A binder for this site on a bacterial YkgJ family cysteine cluster protein faces a mixed chemical problem. Charged arginines and glutamates lie beside leucine and aromatic side chains, and a glycine-containing strand offers backbone groups for hydrogen bonding.

Target sequence: MIEQYDHKTLRCPRLGGEVNFKYCRFENNMLPCRWIVGCWKTYFDINTFLEEHYTKAELDRVFELPKPKIPSLVGLIEKAKKEAKKKNG

Starting antibody Fv: VH: QVQLVQSGAEVKKPGSSVKVSCKASGGTFSDSAIHWVRQAPGQGLEYLGYIATKLSYTNYNEKFKGRVTITADKSTSTAYMELSSLRSEDTAVYYCARILGLEGLYDDMYWGQGTMVTVSS VL: DVVMTQSPLSLPVTLGQPASISCRSSQSLESLGQPPYLYWFQQRPGQSPRRLIYKVSERDSGVPDRFSGSGSGTDFTLKISRVEAEDVGVYYCMQDQSSTPTFGQGTKLEIK

The two are predicted to dock like this:
Amino acid sequence: MIEQYDHKTLRCPRLGGEVNFKYCRFENNMLPCRWIVGCWKTYFDINTFLEEHYTKAELDRVFELPKPKIPSLVGLIEKAKKEAKKKNG
Amino acid sequence: QVQLVQSGAEVKKPGSSVKVSCKASGGTFSDSAIHWVRQAPGQGLEYLGYIATKLSYTNYNEKFKGRVTITADKSTSTAYMELSSLRSEDTAVYYCARILGLEGLYDDMYWGQGTMVTVSS
Amino acid sequence: DVVMTQSPLSLPVTLGQPASISCRSSQSLESLGQPPYLYWFQQRPGQSPRRLIYKVSERDSGVPDRFSGSGSGTDFTLKISRVEAEDVGVYYCMQDQSSTPTFGQGTKLEIK
Repeated sequence: MIEQYDHKTLRCPRLGGEVNFKYCRFENNMLPCRWIVGCWKTYFDINTFLEEHYTKAELDRVFELPKPKIPSLVGLIEKAKKEAKKKNG
Repeated sequence: QVQLVQSGAEVKKPGSSVKVSCKASGGTFSDSAIHWVRQAPGQGLEYLGYIATKLSYTNYNEKFKGRVTITADKSTSTAYMELSSLRSEDTAVYYCARILGLEGLYDDMYWGQGTMVTVSS
Repeated sequence: DVVMTQSPLSLPVTLGQPASISCRSSQSLESLGQPPYLYWFQQRPGQSPRRLIYKVSERDSGVPDRFSGSGSGTDFTLKISRVEAEDVGVYYCMQDQSSTPTFGQGTKLEIK
């Protein structure tokens, strides 16, 4: 269920206060906050949750275009290198 | 530039309520949290709570739960703090502040000028 | 609630000399591999508070490098390497690691 983690809390550095997961999954115009993976990855399997409850188009809108170009470009280069080399380390 | 302007001083009787406003100008109201802090005369700072303006999410200091209500009006870029059942120990300067988290975000912090609330019979 | 205890409560300092303010928490401030949410605020006479330091040691924008923060666990310190006349005021530590943010009682810094 999409509400399964809504009760979990952490401190949001953007707000300077504690928030629940429900806030985070609606924060970006009813879509997830663009930092949601970094914030929640140590609490539960956020990537599986996002893949189960959001379309690829929704996730692409959240994570690709609003991000700084440098981190996104670096991420694409790293992914391509991993696919070509089968992971070196 | 974010600027926070608070409503003027108030004199209240015990048992009444006060509602302090905090108007943001410049910057983006909907991307912030507005925190409320008070300072009794000659005393230190005491935290009341905050509102995350985008979704009107609130979190209150348990000490004030049931007496404090924090709201926001996006159309006027104004946050409000209402404190009910006033007592003399609620006499204080009330501040609003925007406190930003810092993981890859600008850590801008802006304070209102403060609002003196005096509770006396 | 986490109690924050500052010392000294009154700190007269000669202009140009260093100053050091201590802050102790009633329980360890822990973070998941990151500095805890421990802050230092300055309140000049007649003014609103101003944040100086966040996450133990990071200076806010526009804060001079003569201000530095350090510490871990239960013990934290704000240092001013060379006190200037504009540094007069009250300094507060604050923790925001557990449920409710709490402030120290304040340290009044004066030029003697």

Every structure and binding outcome here is a prediction, with no laboratory measurement behind it. Numbering is sequential along each chain. Binder residues are marked heavy or light, and all others belong to the target. Each variant is built on, and compared with, the best design so far.

## Heavy 57

Q: Heavy Y57 in CDR-H2 rests against V19, N20 and Y23. What follows from Y to T at position 57?

A: The substitution is predicted to impair binding. No reliable pose emerges, but threonine is probably too short to span the surface that the ring covers.

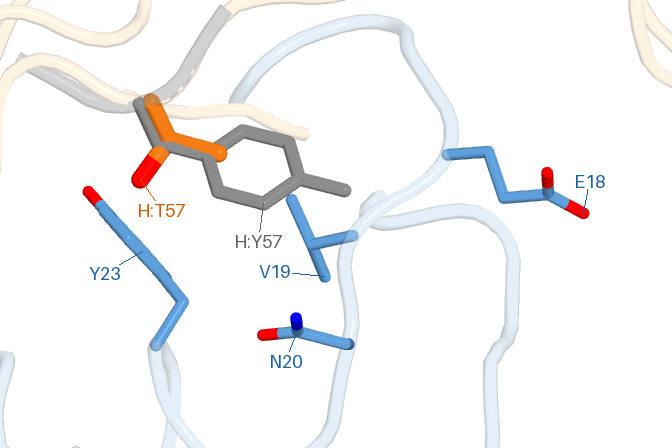
Heavy Y to T at position 57 is overlaid on the earlier pose, with the old side chain gray, the new one orange, and target E18, V19, N20 and Y23 blue. The close-ups each come from a single predicted structure, whose polar contacts are dashed; the description keeps to bonds found in a majority of the models.

## Light 37

Q: Light Y37 in CDR-L1 lies against R11. How does Y to L at position 37 fare?

A: This variant is predicted to bind more weakly. Its placement is uncertain, though a flat ring may suit arginine's planar, charged group better than a branched hydrocarbon does.

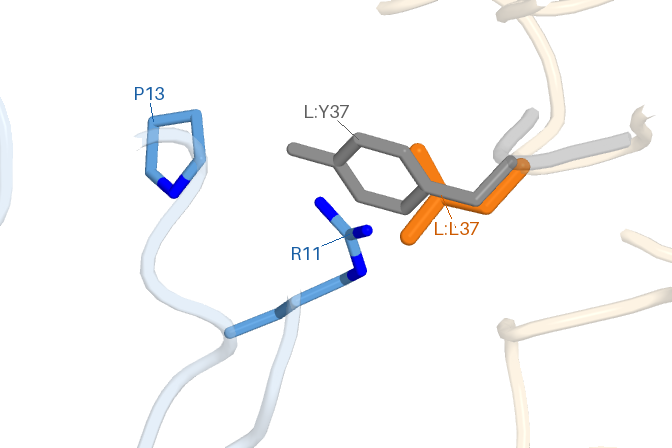
Light Y to L at position 37 is overlaid on the earlier pose beside R11 and P13.

## Heavy 31

Q: Heavy D31 in CDR-H1 grazes R14. What does D to S at position 31 do?

A: Predicted binding is about the same, and aspartate stays. The pose shifts and serine finds no lasting contact, suggesting that this peripheral charge contributes little.

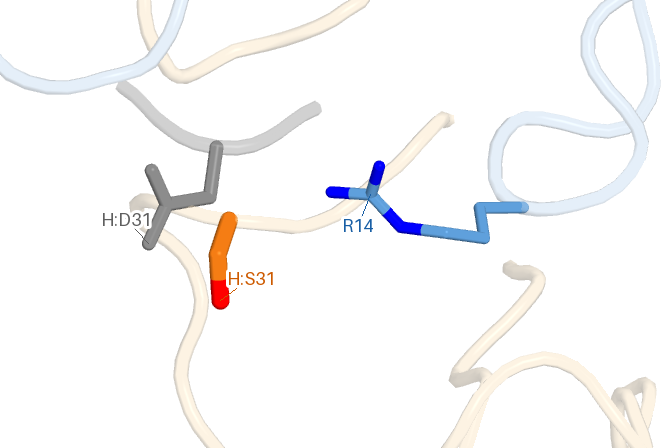
Heavy D to S at position 31 is shown with R14.

## Light 96

Q: Light D96 in CDR-L3 sits against R11 and forms a salt bridge with it. What comes of D to S at position 96?

A: Serine is predicted to improve binding and is carried forward. It hydrogen-bonds to R11 through both backbone and side-chain contacts. A small polar residue may fit this arginine well enough to outweigh the lost charge pair.

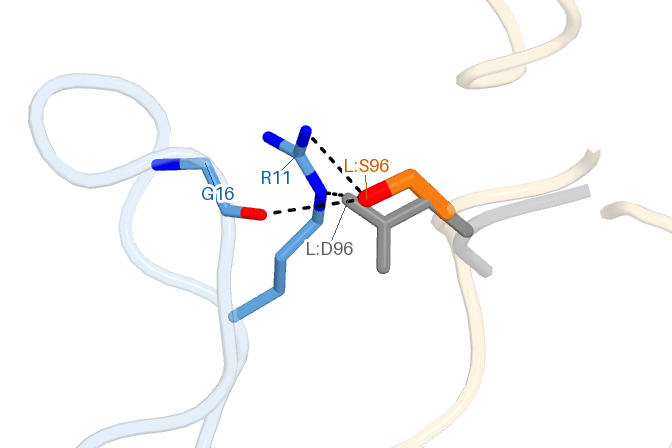
Light D to S at position 96 appears in the new pose with R11 and G16.

## Heavy 102

Q: Heavy L102 in CDR-H3 brushes R14. What is the effect of L to D at position 102?

A: The calculation shows no clear preference, so leucine remains. Aspartate only skims P13 and R14, perhaps too loosely to benefit from the arginine's opposite charge.

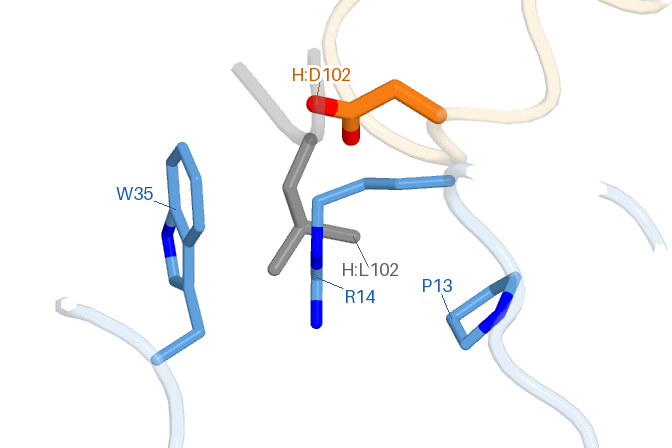
Heavy L to D at position 102 is shown with P13, R14 and W35.

## Heavy 50 and 54

Q: In CDR-H2, heavy Y50 contacts L15, G17 and E18 and hydrogen-bonds to the E18 backbone. Heavy K54 holds E27 by a salt bridge and a bond to its backbone. What about Y to K at position 50 with K to H at position 54?

A: The pair is strongly disfavored by the calculation and yields no dependable pose. Lysine lacks the ring and histidine is mostly uncharged, so either substitution could be responsible.

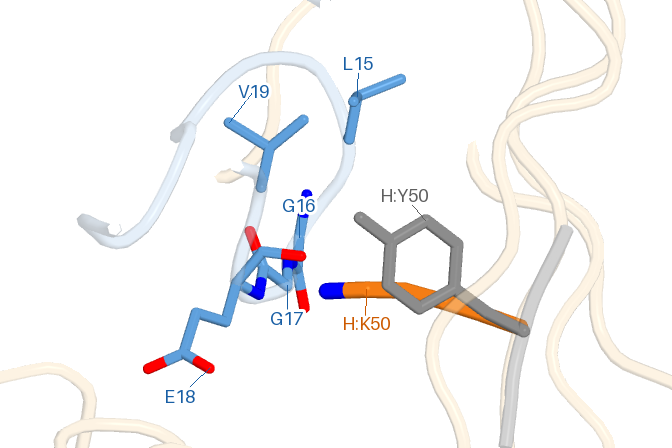
Heavy Y to K at position 50 is overlaid on the earlier pose beside L15 through V19.

## Heavy 54 and light 32

Q: Heavy K54 pairs with E27, while light L32 in CDR-L1 has no regular contact. How do heavy K to S at position 54 and light L to N at position 32 fare?

A: They are expected to hurt binding greatly. The pose is unresolved. Losing the salt bridge is a plausible cause, although the light substitution may contribute.

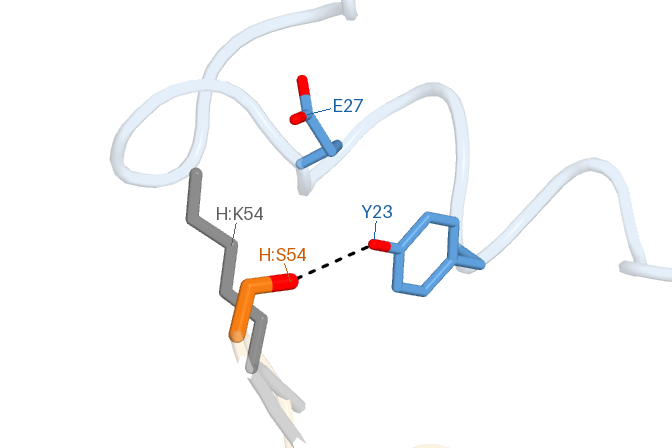
Heavy K to S at position 54 is shown with Y23 and E27.

## Heavy 102 and light 54

Q: Heavy L102 grazes R14, and light Y54 in the framework makes no consistent contact. What follows from heavy L to Y at position 102 with light Y to D at position 54?

A: Together they are predicted to diminish binding. Heavy Y102 settles against R14 and light D54 stays unengaged, so the contacts do not explain the decline.

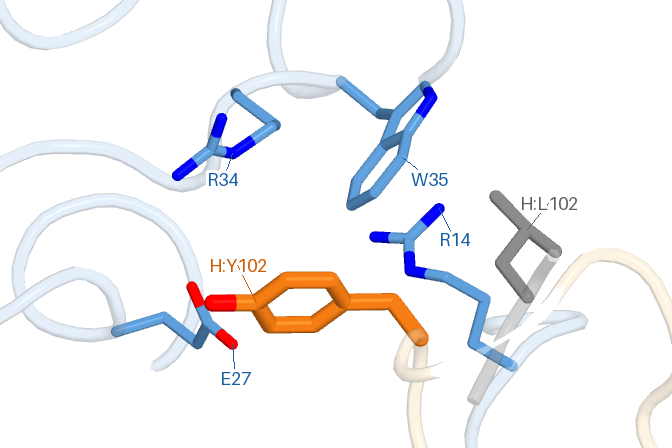
Heavy L to Y at position 102 appears in the new pose with R14, E27, R34 and W35.

## Heavy 54 and light 96

Q: Heavy K54 bridges to E27, and light S96 hydrogen-bonds to R11. What happens with heavy K to T at position 54 and light S to D at position 96?

A: The variant is predicted to bind far more weakly, with no trustworthy pose. Aspartate already ranks below serine at light 96, and removing the partner of E27 probably adds to the cost.

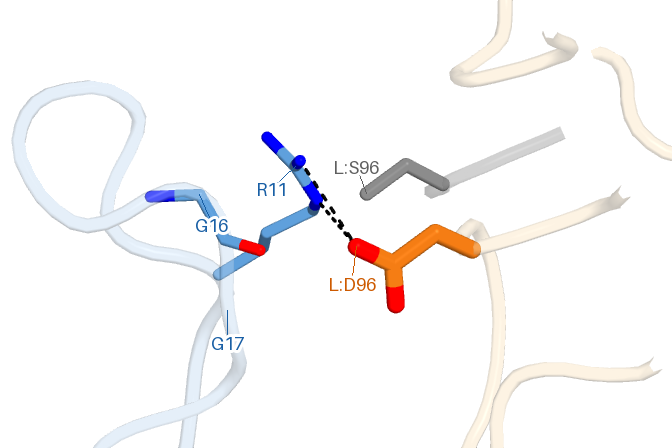
Light S to D at position 96 is shown with R11, G16 and G17.

## Heavy 105 and light 36

Q: Neither heavy L105 in CDR-H3 nor light P36 in CDR-L1 keeps a target contact. What do heavy L to D at position 105 and light P to T at position 36 do?

A: They are predicted to boost binding, and both are kept. In a shifted pose, heavy D105 forms a salt bridge with R11 and a backbone-to-backbone hydrogen bond with P13, while light T36 remains unengaged. The new bonds may explain the gain, but neither substitution is tested alone.

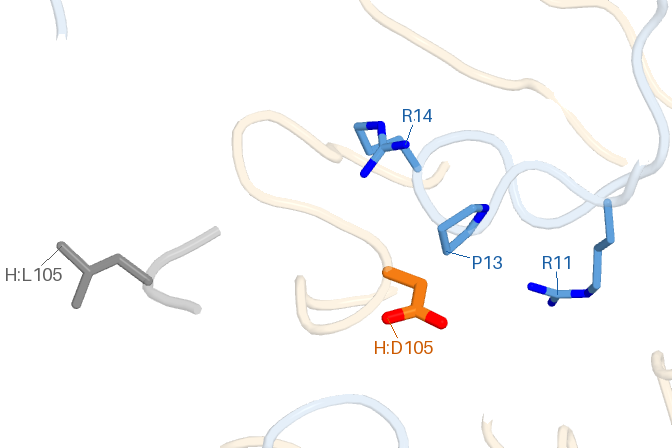
Heavy L to D at position 105 appears in the new pose with R11, P13 and R14.

## Heavy 55 and light 37

Q: Heavy L55 in CDR-H2 nestles against the helical Y23 and F26, and light Y37 against R11. What comes of heavy L to V at position 55 with light Y to V at position 37?

A: The combination is predicted to impair binding severely. The pose moves, and the valines still meet Y23 and R11, but heavy V55 misses F26. Shorter reach and the missing ring beside R11 may both matter.

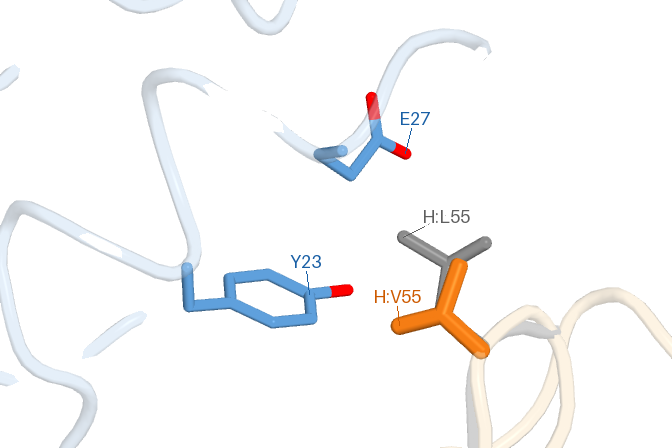
Heavy L to V at position 55 appears in the new pose with Y23 and E27.

## Light 96 again

Q: Light S96 hydrogen-bonds to R11. How does S to W at position 96 fare?

A: Tryptophan is heavily disfavored by the calculation. No reliable pose is found, but its bulk probably crowds a spot where serine fits.

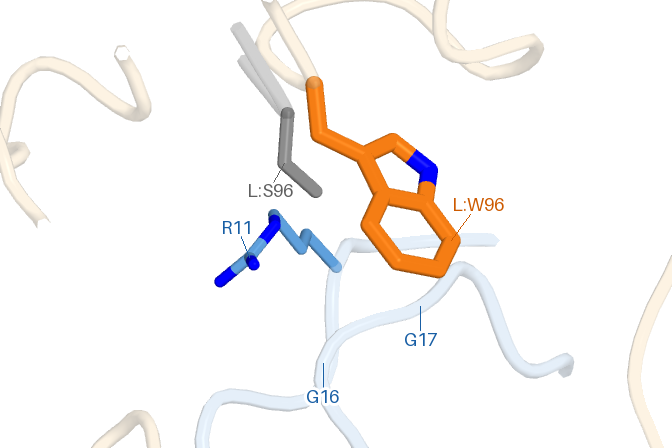
Light S to W at position 96 is shown with R11, G16 and G17.

## Heavy 103 and 105

Q: In CDR-H3, heavy E103 lies near the like-charged E83, and heavy D105 bonds to R11 and P13. What about E to D at position 103 with D to Y at position 105?

A: Predicted binding hardly changes, and neither is kept. The pose shifts, heavy D103 has no stable contact, and heavy Y105 leans on K86. Reduced repulsion and new packing may offset the lost bonds.

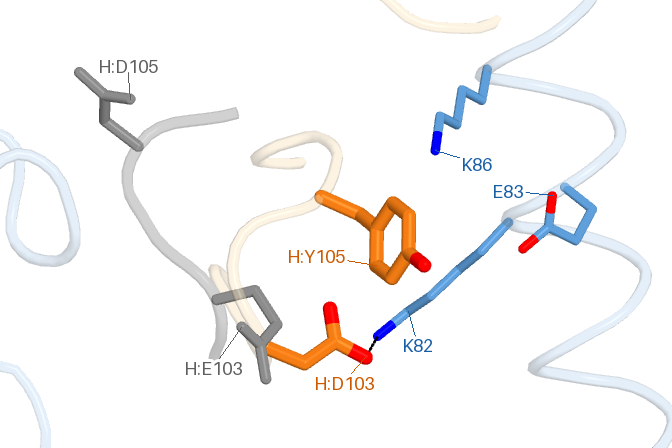
Heavy E to D at position 103 and D to Y at position 105 appear in the new pose with K82, E83 and K86.

## Light 55 and 99

Q: Light K55 in CDR-L2 lacks a lasting contact, and light S99 in CDR-L3 brushes E18. What follows from K to H at position 55 with S to N at position 99?

A: This pair is expected to hurt binding. The pose changes, yet light H55 stays unengaged and light N99 still only brushes E18, leaving the cause unclear.

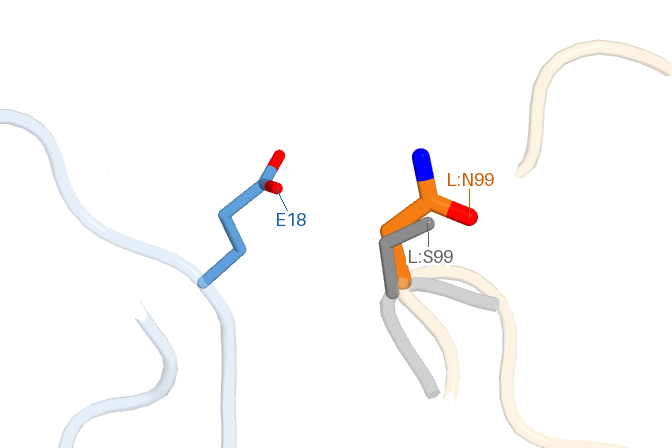
Light S to N at position 99 is shown with E18.

## Heavy 53 and 102

Q: Heavy T53 in CDR-H2 has no regular contact, and heavy L102 now skims R34 and W35. What do T to P at position 53 and L to T at position 102 do?

A: The variant is predicted to bind more tightly and becomes the best design so far. The pose shifts, heavy P53 stays unengaged, heavy T102 grazes R14, and heavy Y50 loses its packing against E18. These contacts do not explain the gain, though proline might stiffen the loop usefully.

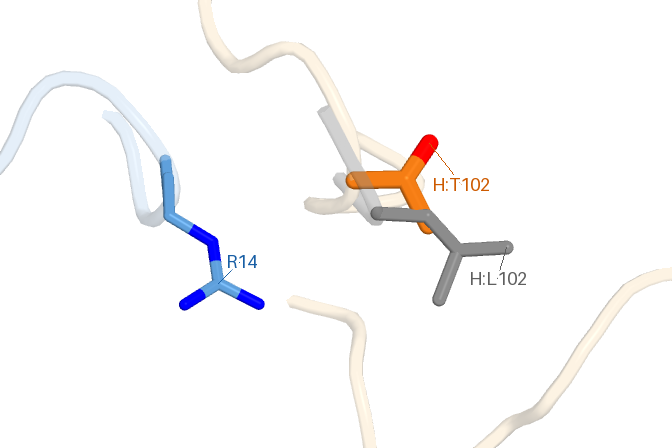
Heavy L to T at position 102 is shown with R14.

## Heavy 33 and 50

Q: Heavy A33 in CDR-H1 touches L15, while heavy Y50 covers L15 and G17 and bonds to the E18 backbone. What happens with A to I at position 33 and Y to T at position 50?

A: They are predicted to diminish binding sharply, and the pose is uncertain. Isoleucine may crowd L15, while threonine probably cannot match tyrosine's reach.

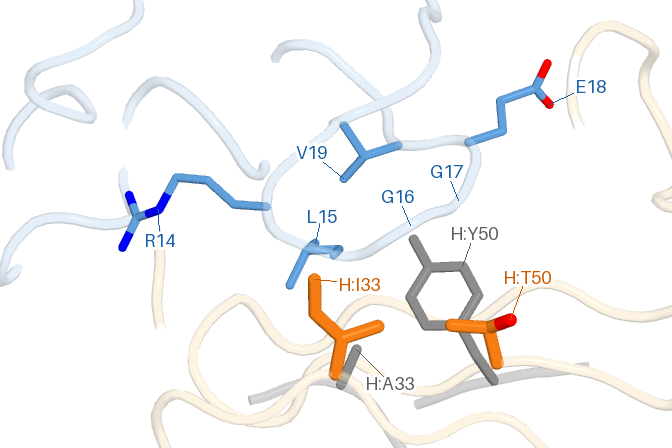
Heavy A to I at position 33 and Y to T at position 50 are overlaid on the earlier pose beside R14 through V19.

## Heavy 55 and 59

Q: In CDR-H2, heavy L55 meets Y23 and F26, and heavy N59 hydrogen-bonds to the E18 backbone. How do L to Y at position 55 and N to R at position 59 fare?

A: The calculation strongly disfavors them. In a shifted pose, heavy Y55 contacts Y23 and E27 and bonds to the backbones of F26, E27 and N29, while heavy R59 forms a salt bridge with E18. Heavy K54 trades packing against E27 for a bond to its backbone, and heavy I99 reaches L15. These gains may not repay the lost F26 packing and E18 backbone bond.

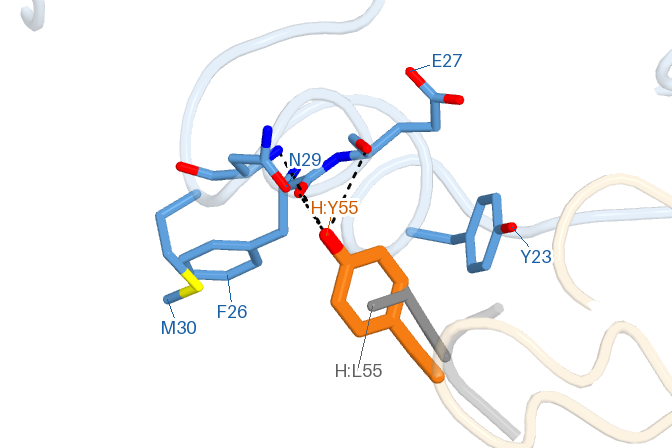
Heavy L to Y at position 55 appears in the new pose with Y23, F26, E27, N29 and M30.

## Heavy 107

Q: Heavy D107 in CDR-H3 has no persistent contact. What comes of D to Q at position 107?

A: Binding is expected to stay about level, so aspartate remains. Glutamine lies against P13 and R14 and hydrogen-bonds to the P13 backbone, but ordering a flexible side chain may cancel that benefit.

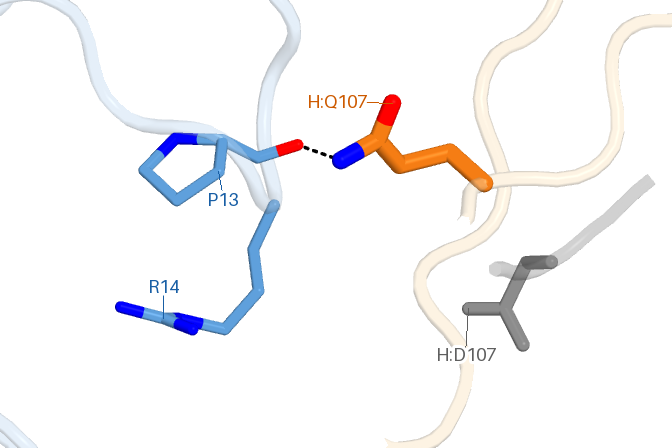
Heavy D to Q at position 107 is shown with P13 and R14.

## What the predictions favor

The best design overall carries heavy P53, T102 and D105 with light T36 and S96, and is predicted to bind far more tightly than the start, through a confidently modelled interface.

Its sequence: VH: QVQLVQSGAEVKKPGSSVKVSCKASGGTFSDSAIHWVRQAPGQGLEYLGYIAPKLSYTNYNEKFKGRVTITADKSTSTAYMELSSLRSEDTAVYYCARILGTEGDYDDMYWGQGTMVTVSS VL: DVVMTQSPLSLPVTLGQPASISCRSSQSLESLGQPTYLYWFQQRPGQSPRRLIYKVSERDSGVPDRFSGSGSGTDFTLKISRVEAEDVGVYYCMQSQSSTPTFGQGTKLEIK

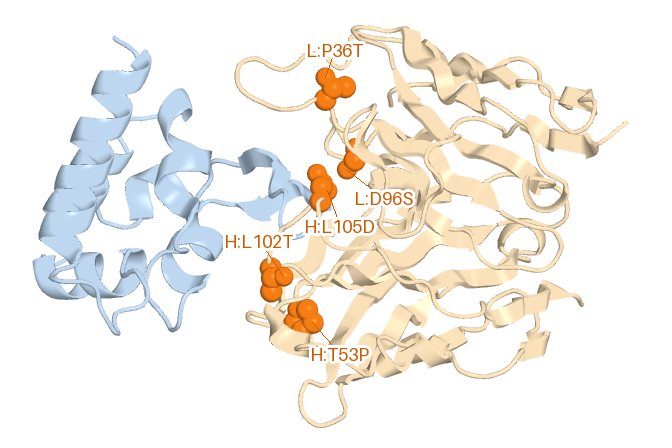
The final complex shows the target pale blue, the binder pale orange, and side chains that differ from the start as orange spheres.

Around R11, the predictions favor an aromatic ring at light 37, a hydrogen bond from light Y39 and a small polar residue at light 96. Heavy D105 adds a salt bridge, though it appears replaceable when heavy 103 changes too.

Along L15 to N20, the modelled interface uses small heavy A33 and A52, aromatic heavy Y50 and Y57, and hydrogen bonds from heavy H35 and N59 to the target backbone. At the helix, the predictions favor positive heavy K54 opposite E27 and hydrophobic heavy L55 against Y23 and F26, although both preferences rest on paired substitutions.

They disfavor removing the contacting rings, losing that lysine, or placing bulk at light 96. Extra contacts alone do not ensure better predicted binding, especially when they displace existing ones.